# Designing a minibinder for a thioredoxin-dependent peroxiredoxin

The target is a thioredoxin-dependent peroxiredoxin, an enzyme that reduces peroxides.

Target sequence: MAHLQDQLDLITENTRNLVQPERLAISDRAVEELFTTGIEQHILPVGAKAPEFELPDATGRTVRSQDLLALGPLVINFFRGRWCPYCVTELEAWRDLYPVVREQGGLVVAISPQTQRQSDFTAGHHKLPFPLLTDFECQLASQFGLMYSVPDYQRNYYRSILVNIPFVNGEESWRLPLPATYVVGQDGTVVFAEAYADFRVRPEPEEVLAPLLARQR

The starting design is a helical minibinder of 89 residues: NEEDETEKKLTKIAFDAEDEVLKKYDPEKYKKMSKKEQKKAIKKMFKEFVKLTKKEIGNDEKLKKLFDGALKNNPEFMFRFMRQVQKAN

Backbone model:
Amino acid sequence: MAHLQDQLDLITENTRNLVQPERLAISDRAVEELFTTGIEQHILPVGAKAPEFELPDATGRTVRSQDLLALGPLVINFFRGRWCPYCVTELEAWRDLYPVVREQGGLVVAISPQTQRQSDFTAGHHKLPFPLLTDFECQLASQFGLMYSVPDYQRNYYRSILVNIPFVNGEESWRLPLPATYVVGQDGTVVFAEAYADFRVRPEPEEVLAPLLARQR
Amino acid sequence: NEEDETEKKLTKIAFDAEDEVLKKYDPEKYKKMSKKEQKKAIKKMFKEFVKLTKKEIGNDEKLKKLFDGALKNNPEFMFRFMRQVQKAN
């Protein structure tokens, strides 16, 4: 059952009913241009070793990937920021599935360029039981092949609705990750990898977990 | 620069106002509302967001002009609340 994507499709339908066509076209153009770069074809693939990381959580404590992997396989959700309704809907889906992930011995982290302060609000508001880590300037996302720079015409659009990406991220670069879901085994090997130039599309969390459930057997 | 700093200041004010409005939001109560009542609740939340933002702007004419310009994109601002709230259903 495709429950997450149904919710995301509703967001898209509501947006198309309420926003002027020329403004909707800005997002469509950005997605098409990003897709045309071939970025989806160059993400860190299944079978590769995941880059290690040491990133601050919302409280400023350093979270180390090797410490997490010592405890179990790791679901990594790269998201754009609290301002993205598709991202926060996906995070809530992982929240709701988190007891199942934990029962299977796995962990979840969510990673974005947003500041620790923004992640503190995000975790509190959405009642997220897993760490939100700050990837300053998308440096980790770049190692996964996920990083892109927002084009000028889309920067103007975001500014016009008071989504000032430099403010949210605490730096001037306008870098964002492709929304992406990775699962990393305890040996550091990528066992699941999906990322989309189209920010409106996400894999179902239950399908992401299927490889972990199969391995349990 | 000074324009960038003015925009960042307004963004902070708006995010803080949004956070205050969303902290008062009760998703269980919202889920029990009719669809018509849900639309009314979202409009009420947006009006409170505007009120809180304007209160913090005060008499700062640069911030006021910038926020008035952003309000011309009103349907897109309401998306921030609609999207955050609609998931409770």
């Amino acid at each position: 059952m495709a429950h997450l994507q149904d919710q995301l499709d509703l967001i898209t339908e509501n947006t198309r009913n309420l926003v002027q066509p020329e403004r909707l076209a800005i997002s469509d153009r950005a997605v098409e241009e990003l897709f045309t770069t071939g970025i989806e074809q160059h993400i860190l693939p299944v079978g590769a070793k995941a880059p290690e990381f040491e990133l601050p959580d919302a409280t400023g404590r350093t979270v180390r990937s090797q410490d997490l992997l010592a405890l179990g396989p790791l679901v990594i959700n790269f998201f754009r920021g609290r301002w993205c309704p598709y991202c926060v809907t996906e995070l809530e889906a992982w929240r709701d599935l988190y007891p199942v992930v934990r029962e299977q011995g796995g962990l979840v982290v969510a990673i974005s360029p947003q500041t620790q302060r923004q992640s503190d609000f995000t975790a509190g508001h959405h009642k997220l039981p897993f760490p939100l880590l700050t990837d300053f300037e998308c440096q980790l996302a770049s190692q996964f092949g996920l990083m892109y720079s927002v084009p000028d015409y889309q920067r103007n659009y975001y500014r016009s609705i008071l989504v000032n990406i430099p403010f949210v991220n605490g730096e001037e670069s306008w870098r964002l990750p492709l929304p992406a879901t990775y699962v990393v085994g305890q040996d550091g090997t990528v066992v699941f990898a999906e990322a989309y130039a189209d920010f409106r599309v996400r894999p179902e969390p239950e399908e992401v977990l299927a490889p972990l459930l199969a391995r349990q057997r | 620069n000074e324009e960038d700093e003015t925009e960042k200041k307004l963004t902070k004010i708006a995010f803080d106002a949004e956070d205050e409005v969303l902290k008062k939001y009760d998703p269980e109560k919202y889920k029990k509302m009719s669809k018509k009542e849900q639309k009314k609740a979202i409009k009420k939340m947006f009006k409170e967001f505007v009120k809180l933002t304007k209160k913090e702007i005060g008499n700062d004419e640069k911030l006021k002009k910038l926020f008035d310009g952003a309000l011309k994109n009103n349907p897109e601002f309401m998306f921030r609340f609609m999207r955050q709230v609609q998931k409770a259903n």

The site spans several target helices and loops. Leu162, Asn164, Phe167 and the charged Arg82, Arg117 and Arg159 face the binder's first helix, while Leu18, Val19, Arg23 and Ile161 face its fifth. All structures and binding outcomes here are computed, not measured. Every change is made in the binder, on the best design so far.

## E7R + L10F + N73T + E76D

Binder Glu7 forms a salt bridge with target Arg159, Leu10 rests on Leu162, and Asn73 hydrogen-bonds to the Ser160 backbone. Glu76 pairs with Arg23, hydrogen-bonds to Tyr157 and touches Val19 and Ile161.

The predicted verdict is much worse binding. The candidate cannot be placed reliably, so its contacts are unknown. Arg7 might repel Arg159, but no change is tested alone.

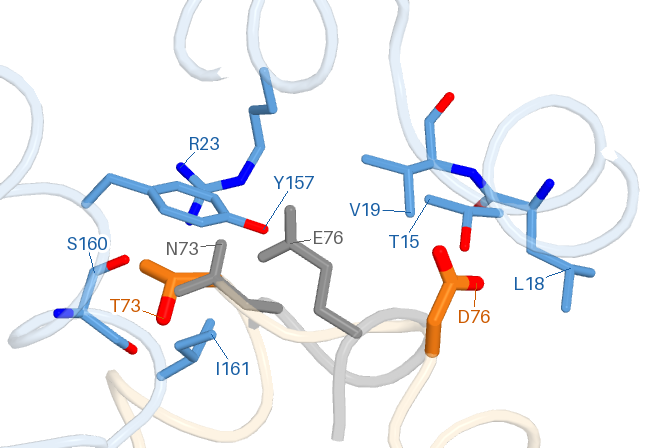
E76D and N73T, overlaid on the earlier design's pose near target Arg23, Tyr157 and Ser160, with old side chains gray, new ones orange and target residues blue. These views use one predicted model apiece and draw its polar contacts as dashes; only those that persist from model to model count as bonds in the text.

## K8Y + L10F

Binder Lys8 lies against target Phe167 and pairs with Glu172, while Leu10 contacts Leu162.

If these changes are made, binding is likely to be far poorer. Again no dependable pose emerges. Both candidates share L10F, hinting that a ring fits badly here, though losing the Lys8 salt bridge could also matter.

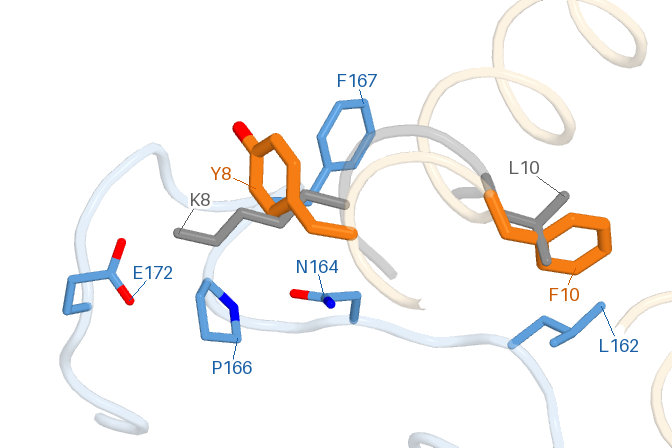
K8Y and L10F beside target Leu162, Phe167 and Glu172.

## D19E + R83K

Binder Asp19 pairs with target Arg82 and touches Phe121. Binder Arg83 sits against target Ile11 and Pro85.

With this pair, predicted binding comes out stronger than for the starting design, and both changes are kept. Glu19 now bridges Arg82 and Arg117, plausibly because its extra methylene extends its reach. Lys83 stays on Pro85 and hydrogen-bonds to target Thr15, so either change could contribute.

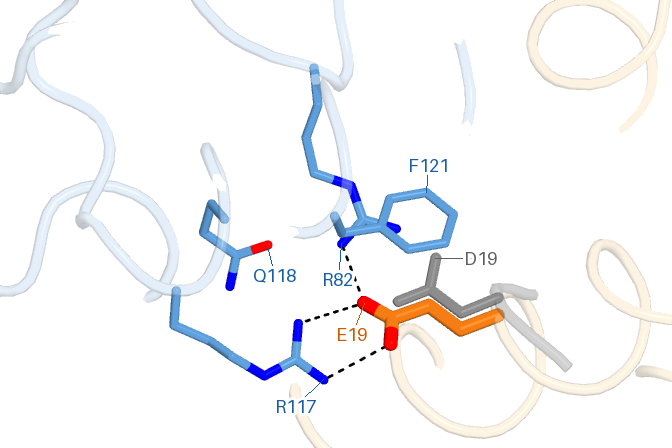
D19E among target Arg82, Arg117 and Phe121.

## E7W + T11M + Y25R + R80W

Binder Glu7 pairs with target Arg159, Thr11 contacts Asn164 and Phe167, Tyr25 grazes His125, and Arg80 lies on Ile161 and Val163.

All told, this candidate is expected to bind far more weakly. Trp7 and Met11 both reach target Leu162, Trp80 shifts to target Trp83, and Arg25 makes no lasting contact. The Arg159 salt bridge disappears and binder Phe77 leaves Ile161, suggesting that the added bulk disturbs the fit.

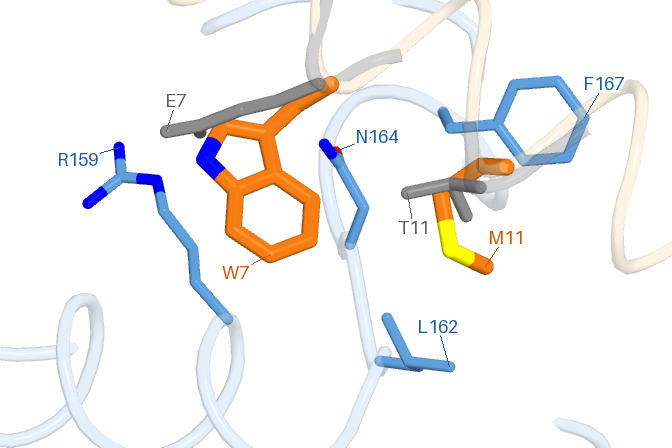
T11M and E7W near target Arg159, Leu162, Asn164 and Phe167.

## E19D + E76K + F77K + F79L

Binder Glu19 bridges target Arg82 and Arg117, and Glu76 pairs with Arg23. Phe77 covers target Ile161 and Leu162, while Phe79 covers Asn14, Thr15 and Leu18.

The prediction classes this set as strongly affinity-reducing. Asp19 loses Arg117, Lys76 only brushes Leu18, Lys77 moves to Val19, Tyr157 and Ile161, and Leu79 loses its hold. Placing lysines on a largely hydrophobic patch beside Arg23 probably unsettles the fifth helix.

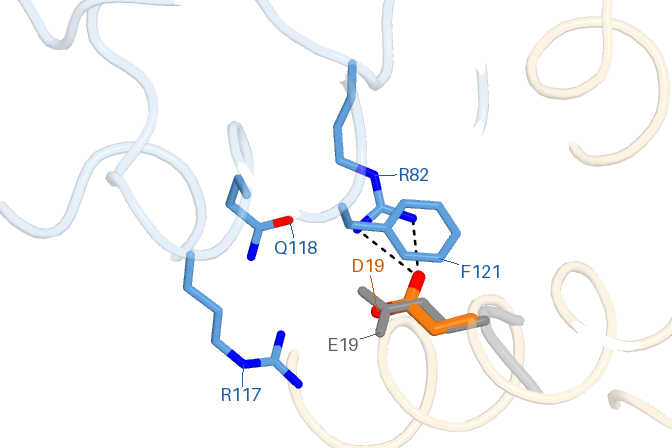
E19D with target Arg82, Arg117 and Phe121.

## E7D + E76D

Binder Glu7 pairs with target Arg159. Glu76 pairs with Arg23 and leans on Val19 and Ile161.

Predicted binding moves neither up nor down, and the changes are not kept. Asp7 preserves its salt bridge. Asp76 loses Arg23 and Ile161 but stays on Val19 and hydrogen-bonds to Tyr157. Shorter acids seem tolerable, so E76D alone is unlikely to explain the first candidate's result.

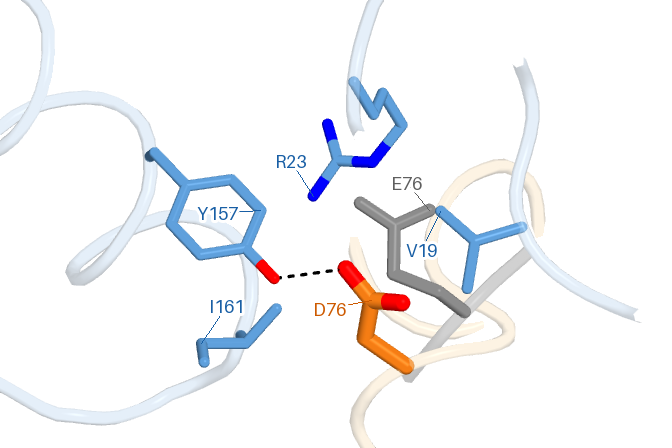
E76D near target Val19, Arg23, Tyr157 and Ile161.

## F77I + F79L

Binder Phe77 rests on target Ile161 and Leu162, and Phe79 on Asn14, Thr15 and Leu18.

The computed verdict is improved binding, and both changes carry forward. Ile77 and Leu79 keep the same partners, while binder Asp4 gains a salt bridge with target Arg159. Smaller aliphatic side chains may seat the binder better than rings do. Leu79's earlier loss of contact therefore probably reflected its accompanying changes.

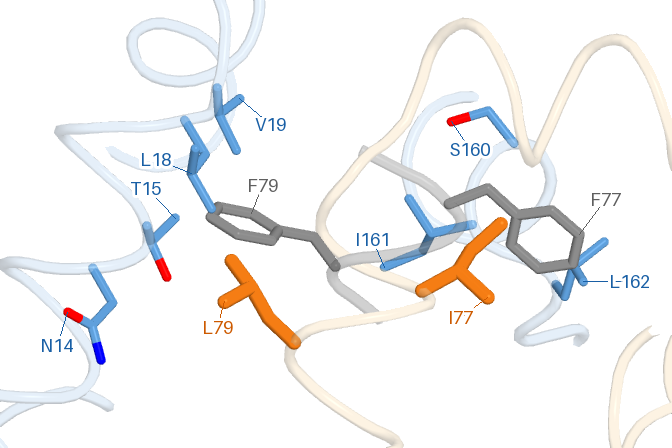
F79L and F77I against target Asn14, Thr15, Leu18, Ile161 and Leu162.

## E19N + E76P + L79I + R80G

Binder Glu19 and Glu76 pair with target Arg82, Arg117 and Arg23. Leu79 touches target Asn14, Thr15 and Leu18, while Arg80 lies on Trp83 and hydrogen-bonds to the Ile161 backbone.

If all four are changed, binding is likely to be much poorer. Asn19 keeps a hydrogen bond to Arg82, Pro76 keeps only nonpolar contacts, Ile79 slides toward Val19, and Gly80 loses touch. The missing salt bridges are a likely cost, and glycine may also loosen the helix.

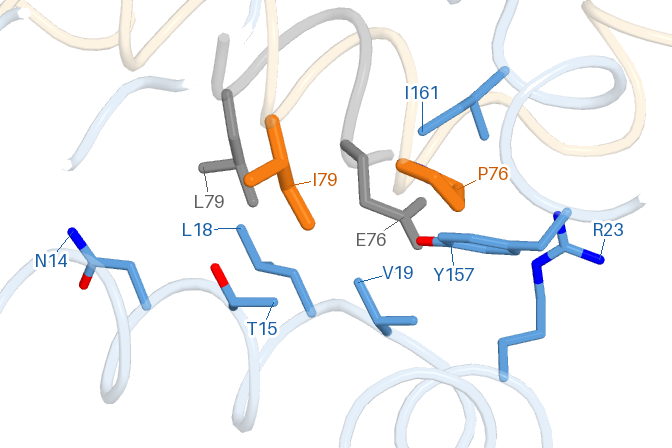
E76P and L79I near target Leu18, Val19, Arg23 and Tyr157.

## E7K + K12R + D16F + E19L

Binder Glu7, Asp16 and Glu19 pair with target Arg159, Arg117 and Arg82, with Glu19 also reaching Arg117. Lys12 rests on Phe167.

With these changes, modelled binding comes out far weaker than for the best design so far. Arg12 stays on Phe167, but Lys7 merely lies against Arg159, Phe16 finds no stable partner, and Leu19 retains only Phe121. Stripping acids from a helix that faces arginines is the likely cause.

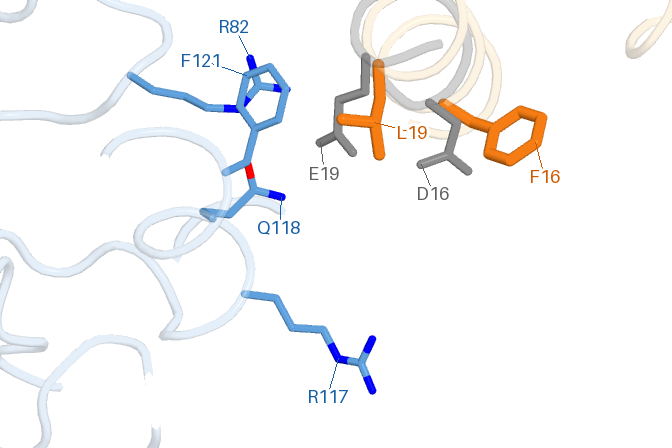
E19L and D16F facing target Arg82, Arg117 and Phe121.

## D4P + F15L + E19L + E76Q

Binder Asp4 pairs with target Arg159 but sits near the like-charged Glu172. Phe15 contacts Arg82, Phe167 and Val168, while Glu19 and Glu76 hold their arginine partners.

Overall, this candidate is predicted to bind much more weakly. Its position on the target is too uncertain to assign contacts. Removing acids again seems costly, and proline could disturb the first helix.

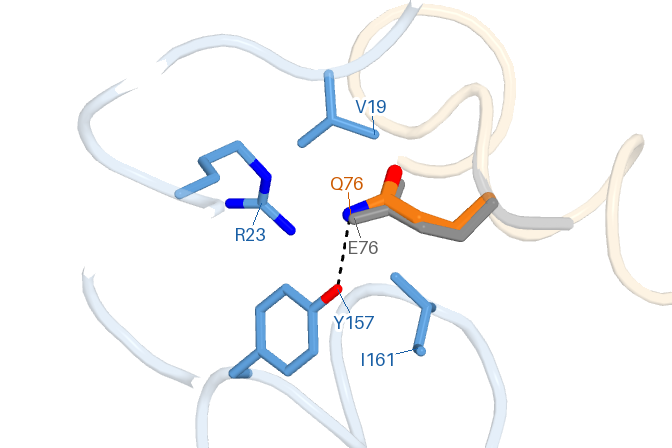
E76Q near target Val19, Arg23 and Tyr157.

## E7N + A70V

Binder Glu7 lies against target Arg159 and pairs with it, and Ala70 touches Leu162.

The pair is classed as neutral for predicted affinity and is set aside. Val70 stays on Leu162. Asn7 hydrogen-bonds to the Arg159 backbone and to Asn164, which may compensate for the lost salt bridge.

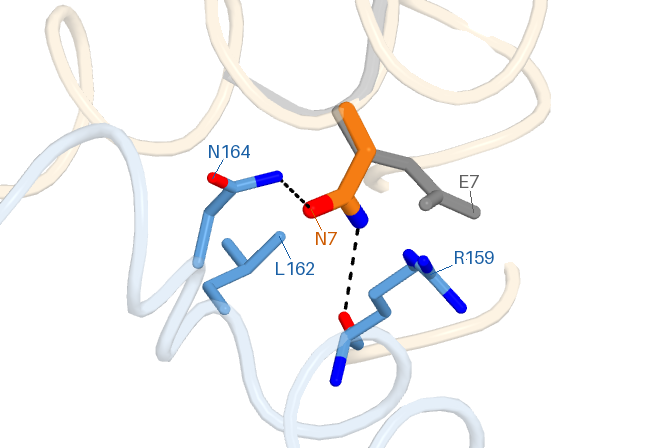
E7N beside target Arg159, Leu162 and Asn164.

## D4E + E7N + F15T + K43Q

Binder Asp4 and Glu7 both pair with target Arg159, Asp4 lying close to Glu172. Phe15 contacts Arg82, Phe167 and Val168, while Lys43 has no persistent partner.

The direction of predicted binding is upward, and all four changes are kept. Glu4 holds Arg159, adds a hydrogen bond to Asn164 and no longer crowds Glu172. Asn7 repeats its hydrogen bonds, binder Thr15 touches only Phe167, and Gln43 stays out of contact. The polar network around Asn164 may help, but no single change can take the credit.

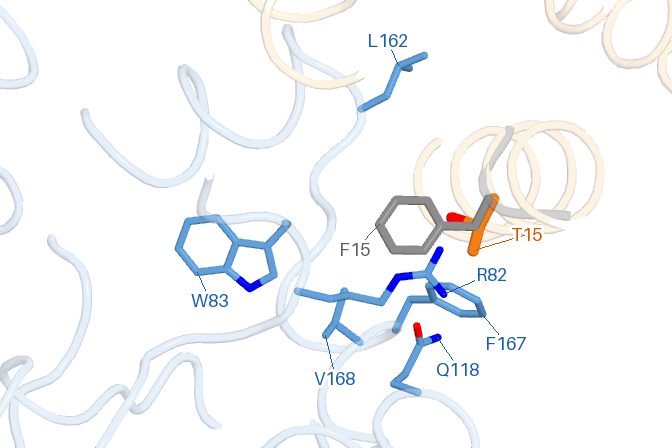
F15T near target Arg82, Phe167 and Val168.

## L10V + T11Y + A14Y + K23I

Binder Leu10 rests on target Leu162, which Ala14 just grazes. Thr11 contacts Asn164 and Phe167, and Lys23 lies on Phe121.

The predicted verdict is worse binding. Val10 and Tyr14 touch Leu162, Tyr11 spreads from Leu162 to Val168, and Ile23 nearly loses Phe121. Binder Thr15 also leaves Phe167, so the tyrosines may displace their neighbors, although the contacts alone do not settle the cause.

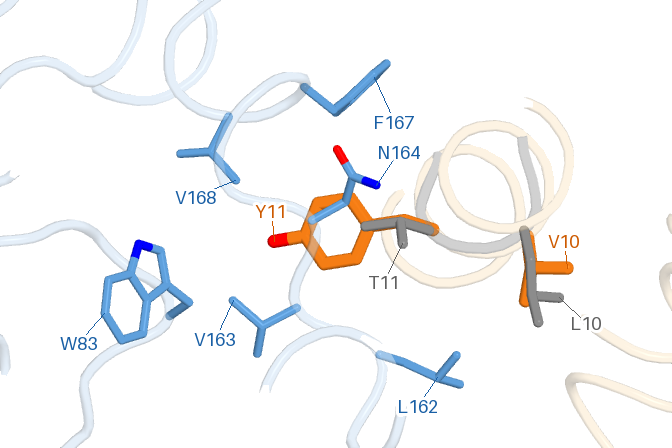
T11Y and L10V along target Leu162, Asn164, Phe167 and Val168.

## Q84L + K87V

Binder Gln84 hydrogen-bonds to target His126 and the Arg82 backbone, and through its own backbone to His125. Lys87 hydrogen-bonds to target Gln7 and touches Glu92.

If both are replaced, binding is likely to be comparable, and the changes are dropped. Leu84 keeps only the backbone bond, while Val87 contacts Glu92 and His126. The lost hydrogen bonds may be worth little, or nonpolar contact may offset them.

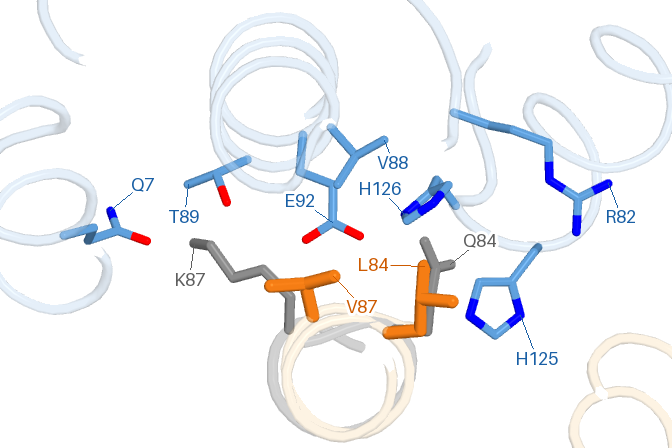
K87V and Q84L near target Gln7, Glu92, His125 and His126.

## D16Y + E76G

Binder Asp16 pairs with target Arg117. Glu76 pairs with Arg23, hydrogen-bonds to Tyr157 and touches Val19 and Ile161.

With these changes, predicted binding comes out weaker than for the best design so far. Tyr16 lies on Arg117 without a salt bridge, Gly76 contacts nothing consistently, and binder Asn74 also releases Arg23. Losing both acids probably outweighs the tyrosine's contact.

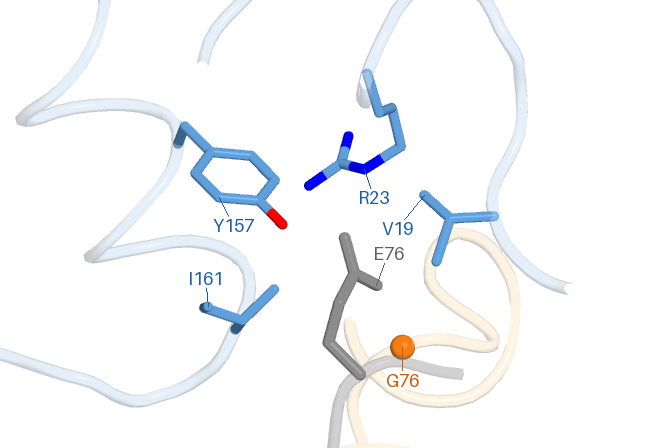
E76G near target Val19, Arg23, Tyr157 and Ile161.

## The final design and what the target favors

The best design overall carries D4E + E7N + F15T + D19E + K43Q + F77I + F79L + R83K. It is predicted to bind far better than the start, with a confidently modelled interface.

Final sequence: NEEEETNKKLTKIATDAEEEVLKKYDPEKYKKMSKKEQKKAIQKMFKEFVKLTKKEIGNDEKLKKLFDGALKNNPEIMLRFMKQVQKAN

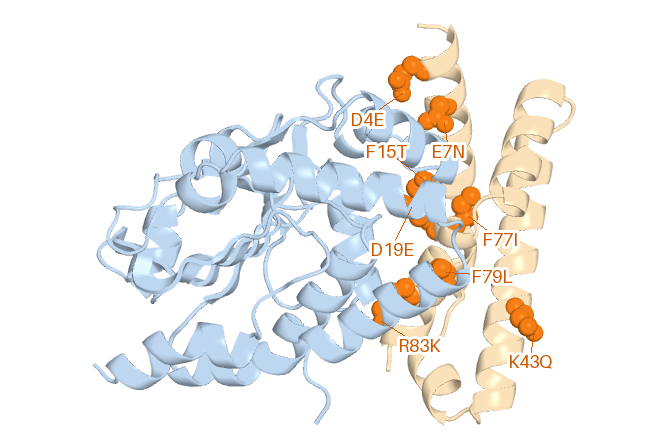
The whole final complex, with the target pale blue, the binder pale orange and side chains that differ from the start as orange spheres.

The predictions favor acids facing the target's arginines: binder position 4 at Arg159, 16 at Arg117, 19 at Arg82 and Arg117, and 76 at Arg23. Glutamate reaches further than aspartate at 19, while either seems acceptable at 76. Position 7 accommodates an acid or a hydrogen-bonding asparagine.

For packing, they favor moderate side chains: binder Leu10 on target Leu162, threonines at 11 and 15 on Phe167, Ile77 on Ile161 and Leu162, and Leu79 on Leu18. Binder Arg80 and Lys83 add contacts with target Trp83 and Pro85, while positions 84 and 87 appear more forgiving.

The patterns to avoid are positive charge at binder positions 7, 76 or 77, loss of the acids at 16, 19 or 76, and bulkier residues at 10 or 11. Because every candidate combines changes, these preferences remain inferences from the predictions.